The target was the transcriptional regulator ClgR from Microbacteriaceae.

Target sequence: MTGGGAPGRPALMWREALGAELRWRRAVRGETLASVAARAGVSGQYLSEIERGRKEASSEVLAALGRAHGMSLSAVLRAVATRLDAAELTPGRRSRQPGAGAPSPASHPRSG

Starting minibinder: SEEKKFKRKVKKLAKYKMKLQAQLDAVQEAEEKDEELEASILRLFYVAMQIFDMYWDYQDAKEAGDEERAARLMKRTMAAIKKLLQ

Predicted structure:
Amino acid sequence: MTGGGAPGRPALMWREALGAELRWRRAVRGETLASVAARAGVSGQYLSEIERGRKEASSEVLAALGRAHGMSLSAVLRAVATRLDAAELTPGRRSRQPGAGAPSPASHPRSG
Amino acid sequence: SEEKKFKRKVKKLAKYKMKLQAQLDAVQEAEEKDEELEASILRLFYVAMQIFDMYWDYQDAKEAGDEERAARLMKRTMAAIKKLLQ
Repeated sequence: MTGGGAPGRPALMWREALGAELRWRRAVRGETLASVAARAGVSGQYLSEIERGRKEASSEVLAALGRAHGMSLSAVLRAVATRLDAAELTPGRRSRQPGAGAPSPASHPRSG
Repeated sequence: SEEKKFKRKVKKLAKYKMKLQAQLDAVQEAEEKDEELEASILRLFYVAMQIFDMYWDYQDAKEAGDEERAARLMKRTMAAIKKLLQ
């Protein structure tokens, strides 16, 4: 549903915010991608893509990832919302998630 | 090793972010809303997120085999974590 206004892209896309939150959760527990993926019933490669913000998780996968992290779905959504709110405090920084595009080892195209 | 110490620091940062989230949840659920405290927590949350972005840049450098850049990013990121967590 697109409104009549031309909303700018948010400073942080939902899938990027989710990916960052899941990465943080895994880091806190000191767990590997493989371990969390196994608990969630997904491949490690798929979880890696989600953590990098390159794929959107279906509601089923989101709930499974929440359970793998010991979180209710609503707790996951609240954590993601907080990241979006925090990102809005500094509009103009659009995340170029490291895994959002094809690898570009030599470039950090963020200028200014 | 240096990398092991670095990963421990990143783990502490992640725990700190979880603590900030819990504090934010409490502030937002309170009957009396404390807008200044909420904003302060969100600002700290934002700083923590910026530091984690630096950690991702480090991982990109490692994946690219750019060891000099990875070393600089590791040092910068560790310093930023230390400053935030004091």

All structures and effects of sequence changes were computed, not measured.

Step 1 was L42V+F45L+D53V+D60L. Binder Leu42 had rested on target Ala86, and Phe45 on target Thr82 and Arg83; neither aspartate had a steady contact. Our model suggested that these changes greatly hindered recognition. No reliable pose emerged, perhaps because two packing residues shrank at once, and the starting design remained the parent sequence.

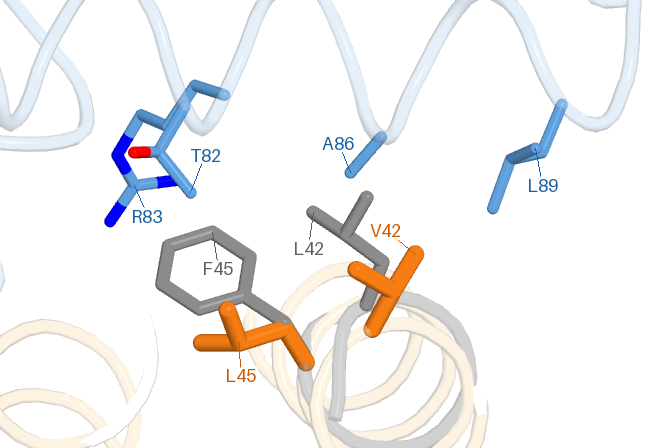
L42V and F45L are overlaid on the parent pose near target Thr82, Arg83 and Ala86, with old side chains gray, new ones orange and target residues blue. Here and below, any dashes link polar atoms that lie close in one sampled model; the discussion ignores those that don't recur across predictions.

Step 2, F45M+F52L, replaced the binder rings lying against target Thr82 and Arg83 (Phe45) and Trp24 (Phe52). The predicted interaction benefited, and this variant became the parent sequence. Met45 kept Thr82, Leu52 kept Trp24, and in a shifted pose binder Asp53 formed a salt bridge with target Arg83. Less rigid side chains may have let the helix settle better.

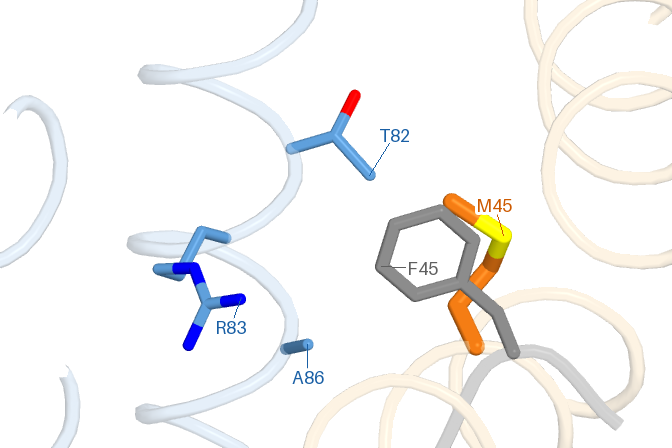
F45M is shown beside target Thr82, Arg83 and Ala86.

Step 3 was D25N+L52Y+D53N+Q59L. Binder Asp25 and Asp53 had paired with target Arg78 and Arg83, while Leu52 touched target Trp24 and Gln59 grazed target Ala27. In silico, affinity fell far below that of the parent sequence. The discarded variant had no dependable pose; neutralizing two salt bridges and restoring bulk at position 52 were both plausible causes.

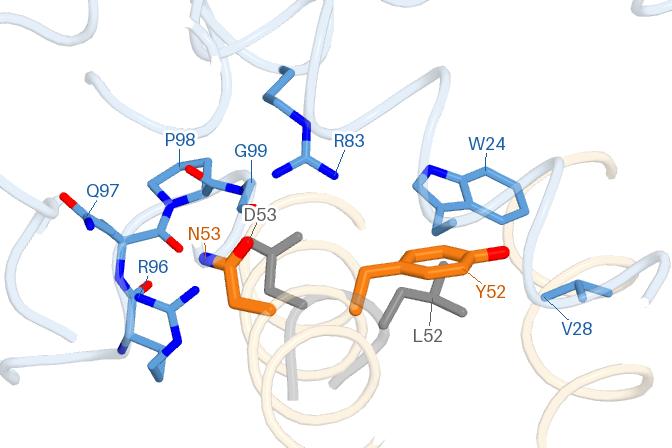
D53N and L52Y are overlaid on the parent pose near target Trp24, Val28 and Arg83.

Step 4, A14H+D53Y, altered the binder alanine nestled against target Trp24 and Val28 and the aspartate paired with target Arg83. The model indicated much poorer recognition, and the changes were dropped. With no trustworthy pose, crowding by the two new rings could only be suspected.

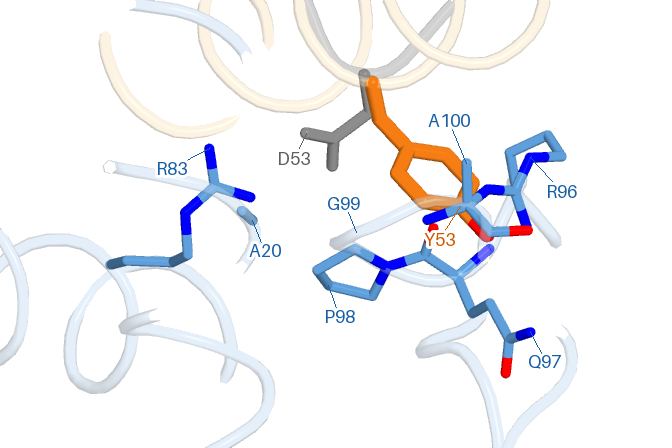
D53Y is overlaid on the parent pose near target Ala20 and Arg83.

Step 5, D25E+Q59K, involved binder Asp25, the partner of target Arg78, and Gln59, which brushed target Ala27. The predicted interaction suffered badly, so the parent sequence stayed. No pose was reliable. Glutamate's extra length may have spoiled the salt bridge, or lysine may have been repelled by this arginine-rich surface.

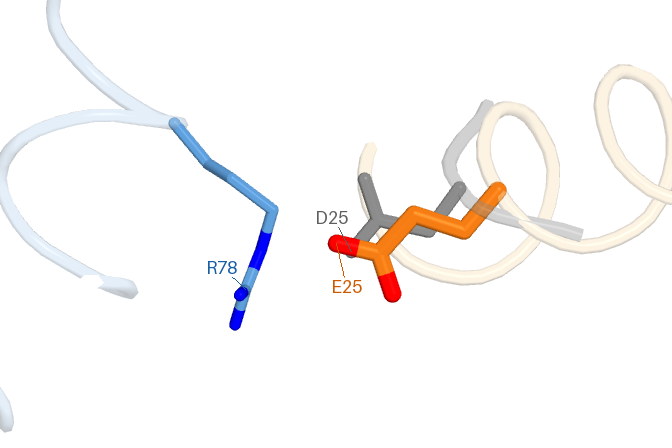
D25E is overlaid on the parent pose beside target Arg78.

Step 6, A14G, removed the binder methyl group that touched target Trp24 and Val28. Computed affinity improved over the parent sequence, and the change was kept. Gly14 only skimmed those residues, and the pose shifted. Glycine usually destabilizes a helix, but here it may have made room for a closer fit.

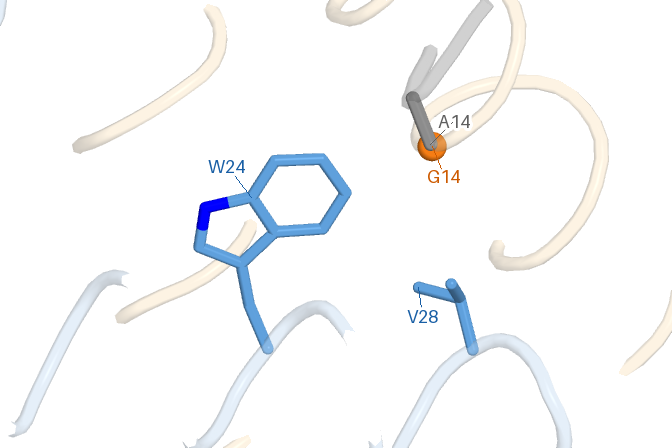
A14G is shown beside target Trp24 and Val28.

Step 7 was K7F+K19R+L52A+W56F. Neither binder lysine had a steady contact, whereas Leu52 lay on target Trp24 and Trp56 on target Arg23. Our model suggested enhanced recognition, and all four changes were carried forward. Ala52 still touched Trp24, and Phe56 reached target Ala20, Arg23 and Trp24; Phe7 and Arg19 made no steady contact. As the pose shifted, binder Val10, Leu13 and Tyr55 also gathered around Trp24. Smaller residues at 52 and 56 probably let that ring sit deeper between the binder's helices.

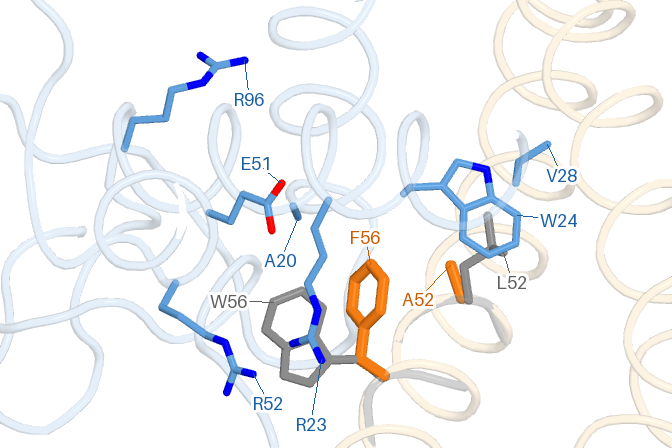
W56F and L52A are shown near target Ala20, Arg23, Trp24 and Val28.

Step 8, K5E, reversed the charge of a binder residue with no steady target contact. The predicted interaction was essentially unaffected, and the change was not kept. Although the pose moved, Glu5 found no partner either.

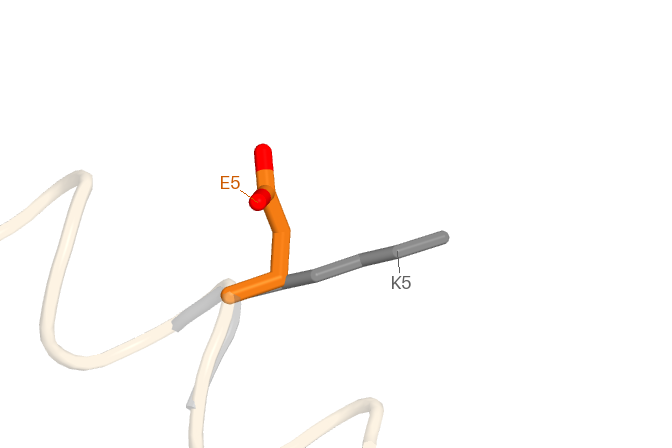
K5E is shown with the old binder overlaid on the new pose and no target residue close enough to draw.

Step 9 was Q28Y+A39E+V47A+D53Q. Binder Gln28, Ala39 and Asp53 only grazed target Asp85, Leu89 and Arg83, respectively, and Val47 had no steady contact. In silico, affinity rose, giving a new parent sequence. Tyr28 still brushed Asp85, and the other three made no steady contact. Elsewhere, binder Phe7 now rested on target Val28 and Gly30, and Met45 on target Ala86. The benefit seemed indirect and could not be assigned to one change.

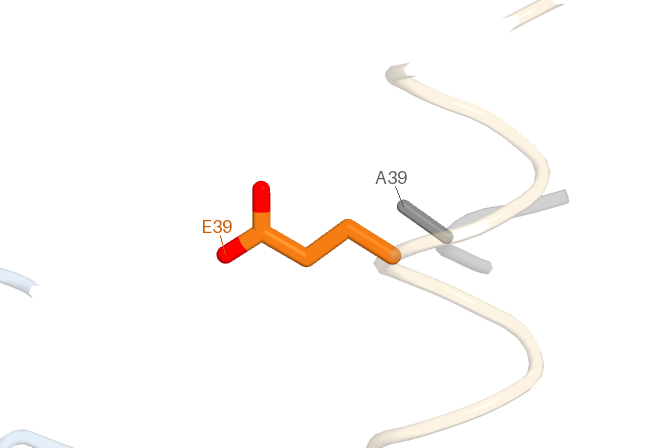
A39E is shown with no target residue close enough to draw.

Step 10, K17S, shortened a binder lysine that paired with target Glu21, lay against Trp24 and sat near the like-charged Arg83. The model indicated little effect on recognition, and the parent sequence was retained. Ser17 scarcely reached Trp24, and binder Met45 and Tyr55 lost their contacts with target Ala86 and Trp24, respectively. Relief from charge repulsion may have offset the losses.

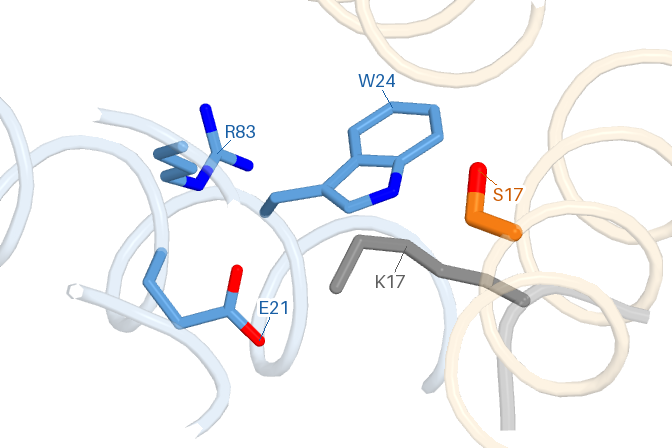
K17S is shown near target Glu21, Trp24 and Arg83.

Step 11 tried K5E in the newer parent sequence, where binder Lys5 still lacked a steady contact. The predicted interaction was about the same, and the change was set aside. Glu5 again engaged nothing, consistent with a position outside the interface.

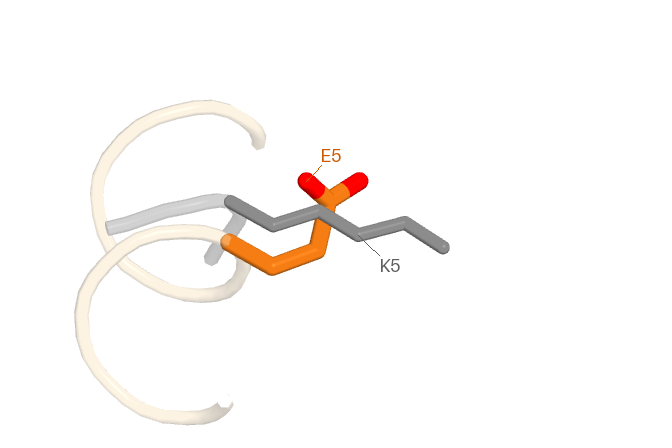
K5E is shown with no target residue within drawing range.

Step 12 was F7Y+V10L+L13T+F56Y. Binder Phe7 had covered target Val28 and Gly30, Val10 and Leu13 had flanked target Trp24, and Phe56 had touched target Ala20, Arg23 and Trp24. Computed affinity declined sharply, and the variant was rejected. In a different pose, positions 7, 10 and 13 lost their contacts, while Tyr56 lay on target Arg9, Pro10 and Met13. Three new hydroxyl groups and a larger residue at 10 probably suited the original nonpolar patch poorly.

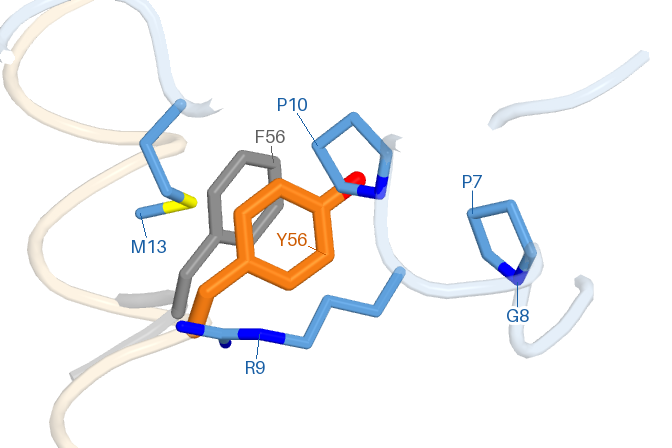
F56Y is shown near target Arg9, Pro10 and Met13, with the old binder overlaid on the new pose.

Step 13, L13S, changed just one of the binder residues against target Trp24. Our model suggested severely hindered recognition, so Leu13 stayed. No credible pose remained. A small polar side chain presumably could not replace leucine's hydrophobic cover of the indole ring, which may also have contributed to step 12.

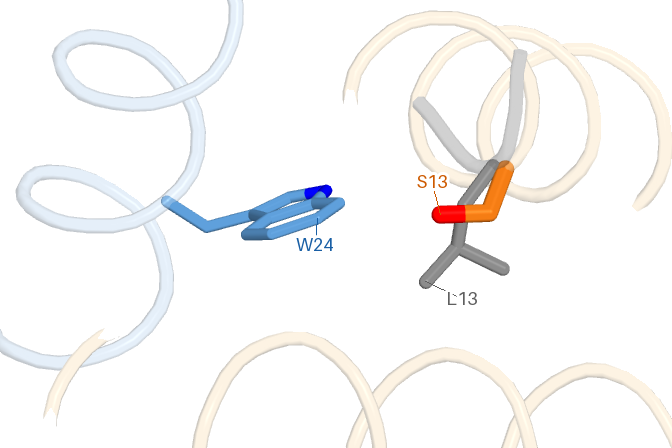
L13S is overlaid on the parent pose beside target Trp24.

Step 14 was F7A+L13Q+M49R+Q59Y. Binder Phe7 had touched target Val28 and Gly30, Leu13 target Trp24, and Met49 target Arg83 and Ala86; Gln59 had hydrogen-bonded to target Arg23. The predicted interaction suffered greatly, and the parent sequence stood. No pose was dependable. A polar residue at 13 may have been enough, although placing arginine beside target Arg83 was also suspect.

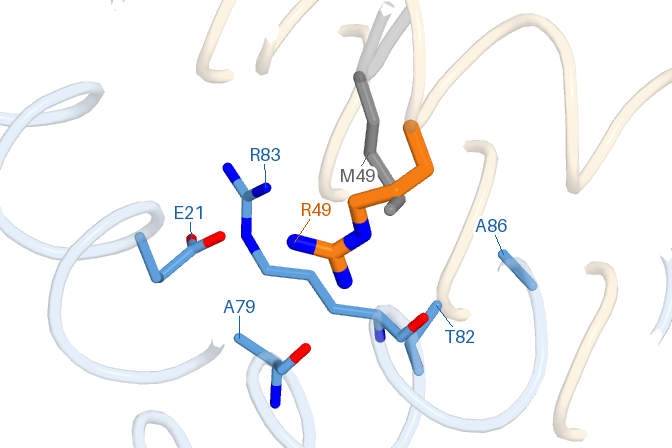
M49R is overlaid on the parent pose near target Thr82, Arg83 and Ala86.

Step 15 was F7E+G14L+Q21L+F56H. Binder Phe7, Gly14 and Phe56 had lined the patch around target Trp24 and Val28, and Gln21 had hydrogen-bonded to target Thr82. In silico, affinity dropped far below that of the parent sequence, which was retained. Without a reliable pose, the likely costs could not be separated: polar replacements for two nonpolar rings, bulk at 14 and a lost hydrogen bond.

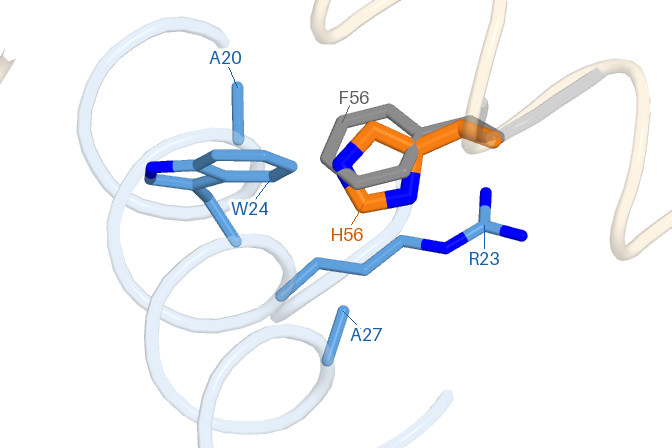
F56H is overlaid on the parent pose near target Ala20, Arg23, Trp24 and Ala27.

Step 16, M18E, replaced a binder methionine that had initially touched target Val28 but no longer made steady contact. The model indicated roughly unchanged recognition, and the change was not adopted. Glu18 just reached target Arg25, apparently too loosely for the opposite charges to help.

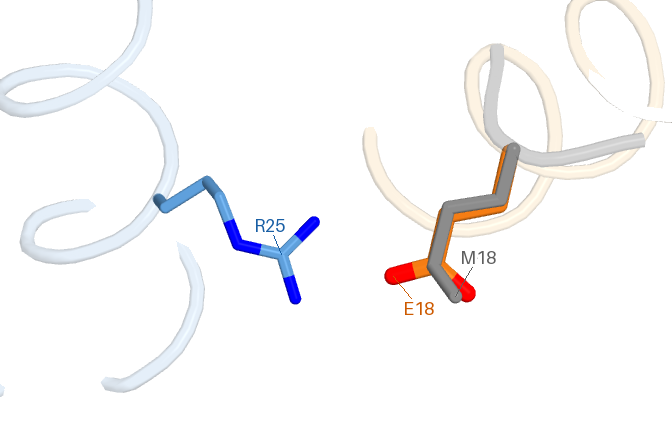
M18E is shown beside target Arg25.

The best design came from step 9. It combined the changes of steps 2, 6, 7 and 9, and its predicted binding was far better than at the start, with a confidently modelled interface.

Final minibinder: SEEKKFFRKVKKLGKYKMRLQAQLDAVYEAEEKDEELEESILRLMYAAMQIAQMYFDYQDAKEAGDEERAARLMKRTMAAIKKLLQ

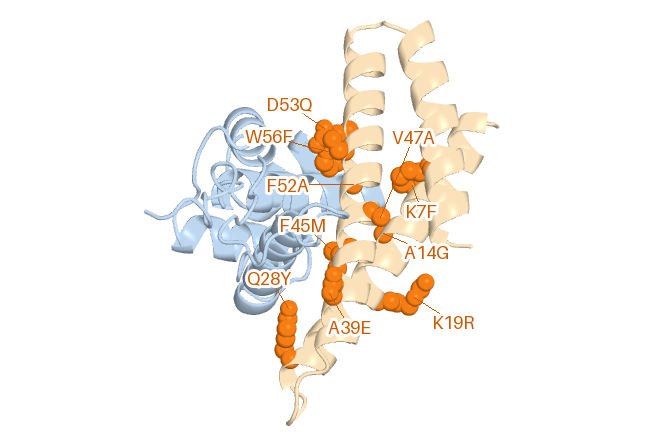
The final complex is shown with the target pale blue, the binder pale orange and side chains that differ from the start as orange spheres.

For this target, the predictions favored a close, largely nonpolar enclosure of Trp24 by binder Val10, Leu13, Ala52, Tyr55 and Phe56, extended by Phe7 over target Val28 and Gly30. The clearest evidence came from single changes: position 13 called for hydrophobic leucine over serine, and position 14 for glycine over alanine. A small residue at 52 was favored as part of a group.

On the target helix spanning Thr82 to Leu89, the favored design placed the hydrophobic binder residues Leu24, Leu42, Met45, Tyr46 and Met49, plus a hydrogen bond from Gln21 to Thr82. Binder Asp25 paired with target Arg78, Asp60 with Arg23 and Arg52, and Gln59 hydrogen-bonded to Arg23, though none was tested alone. Binder positions 5, 17 and 18 tolerated the substitutions tried. The predictions argued against polar residues at 13 and, less certainly because the changes came in groups, against polar replacements at 7 and 56, bulk at 14, replacing Asp25, and new positive charges facing the target's arginines.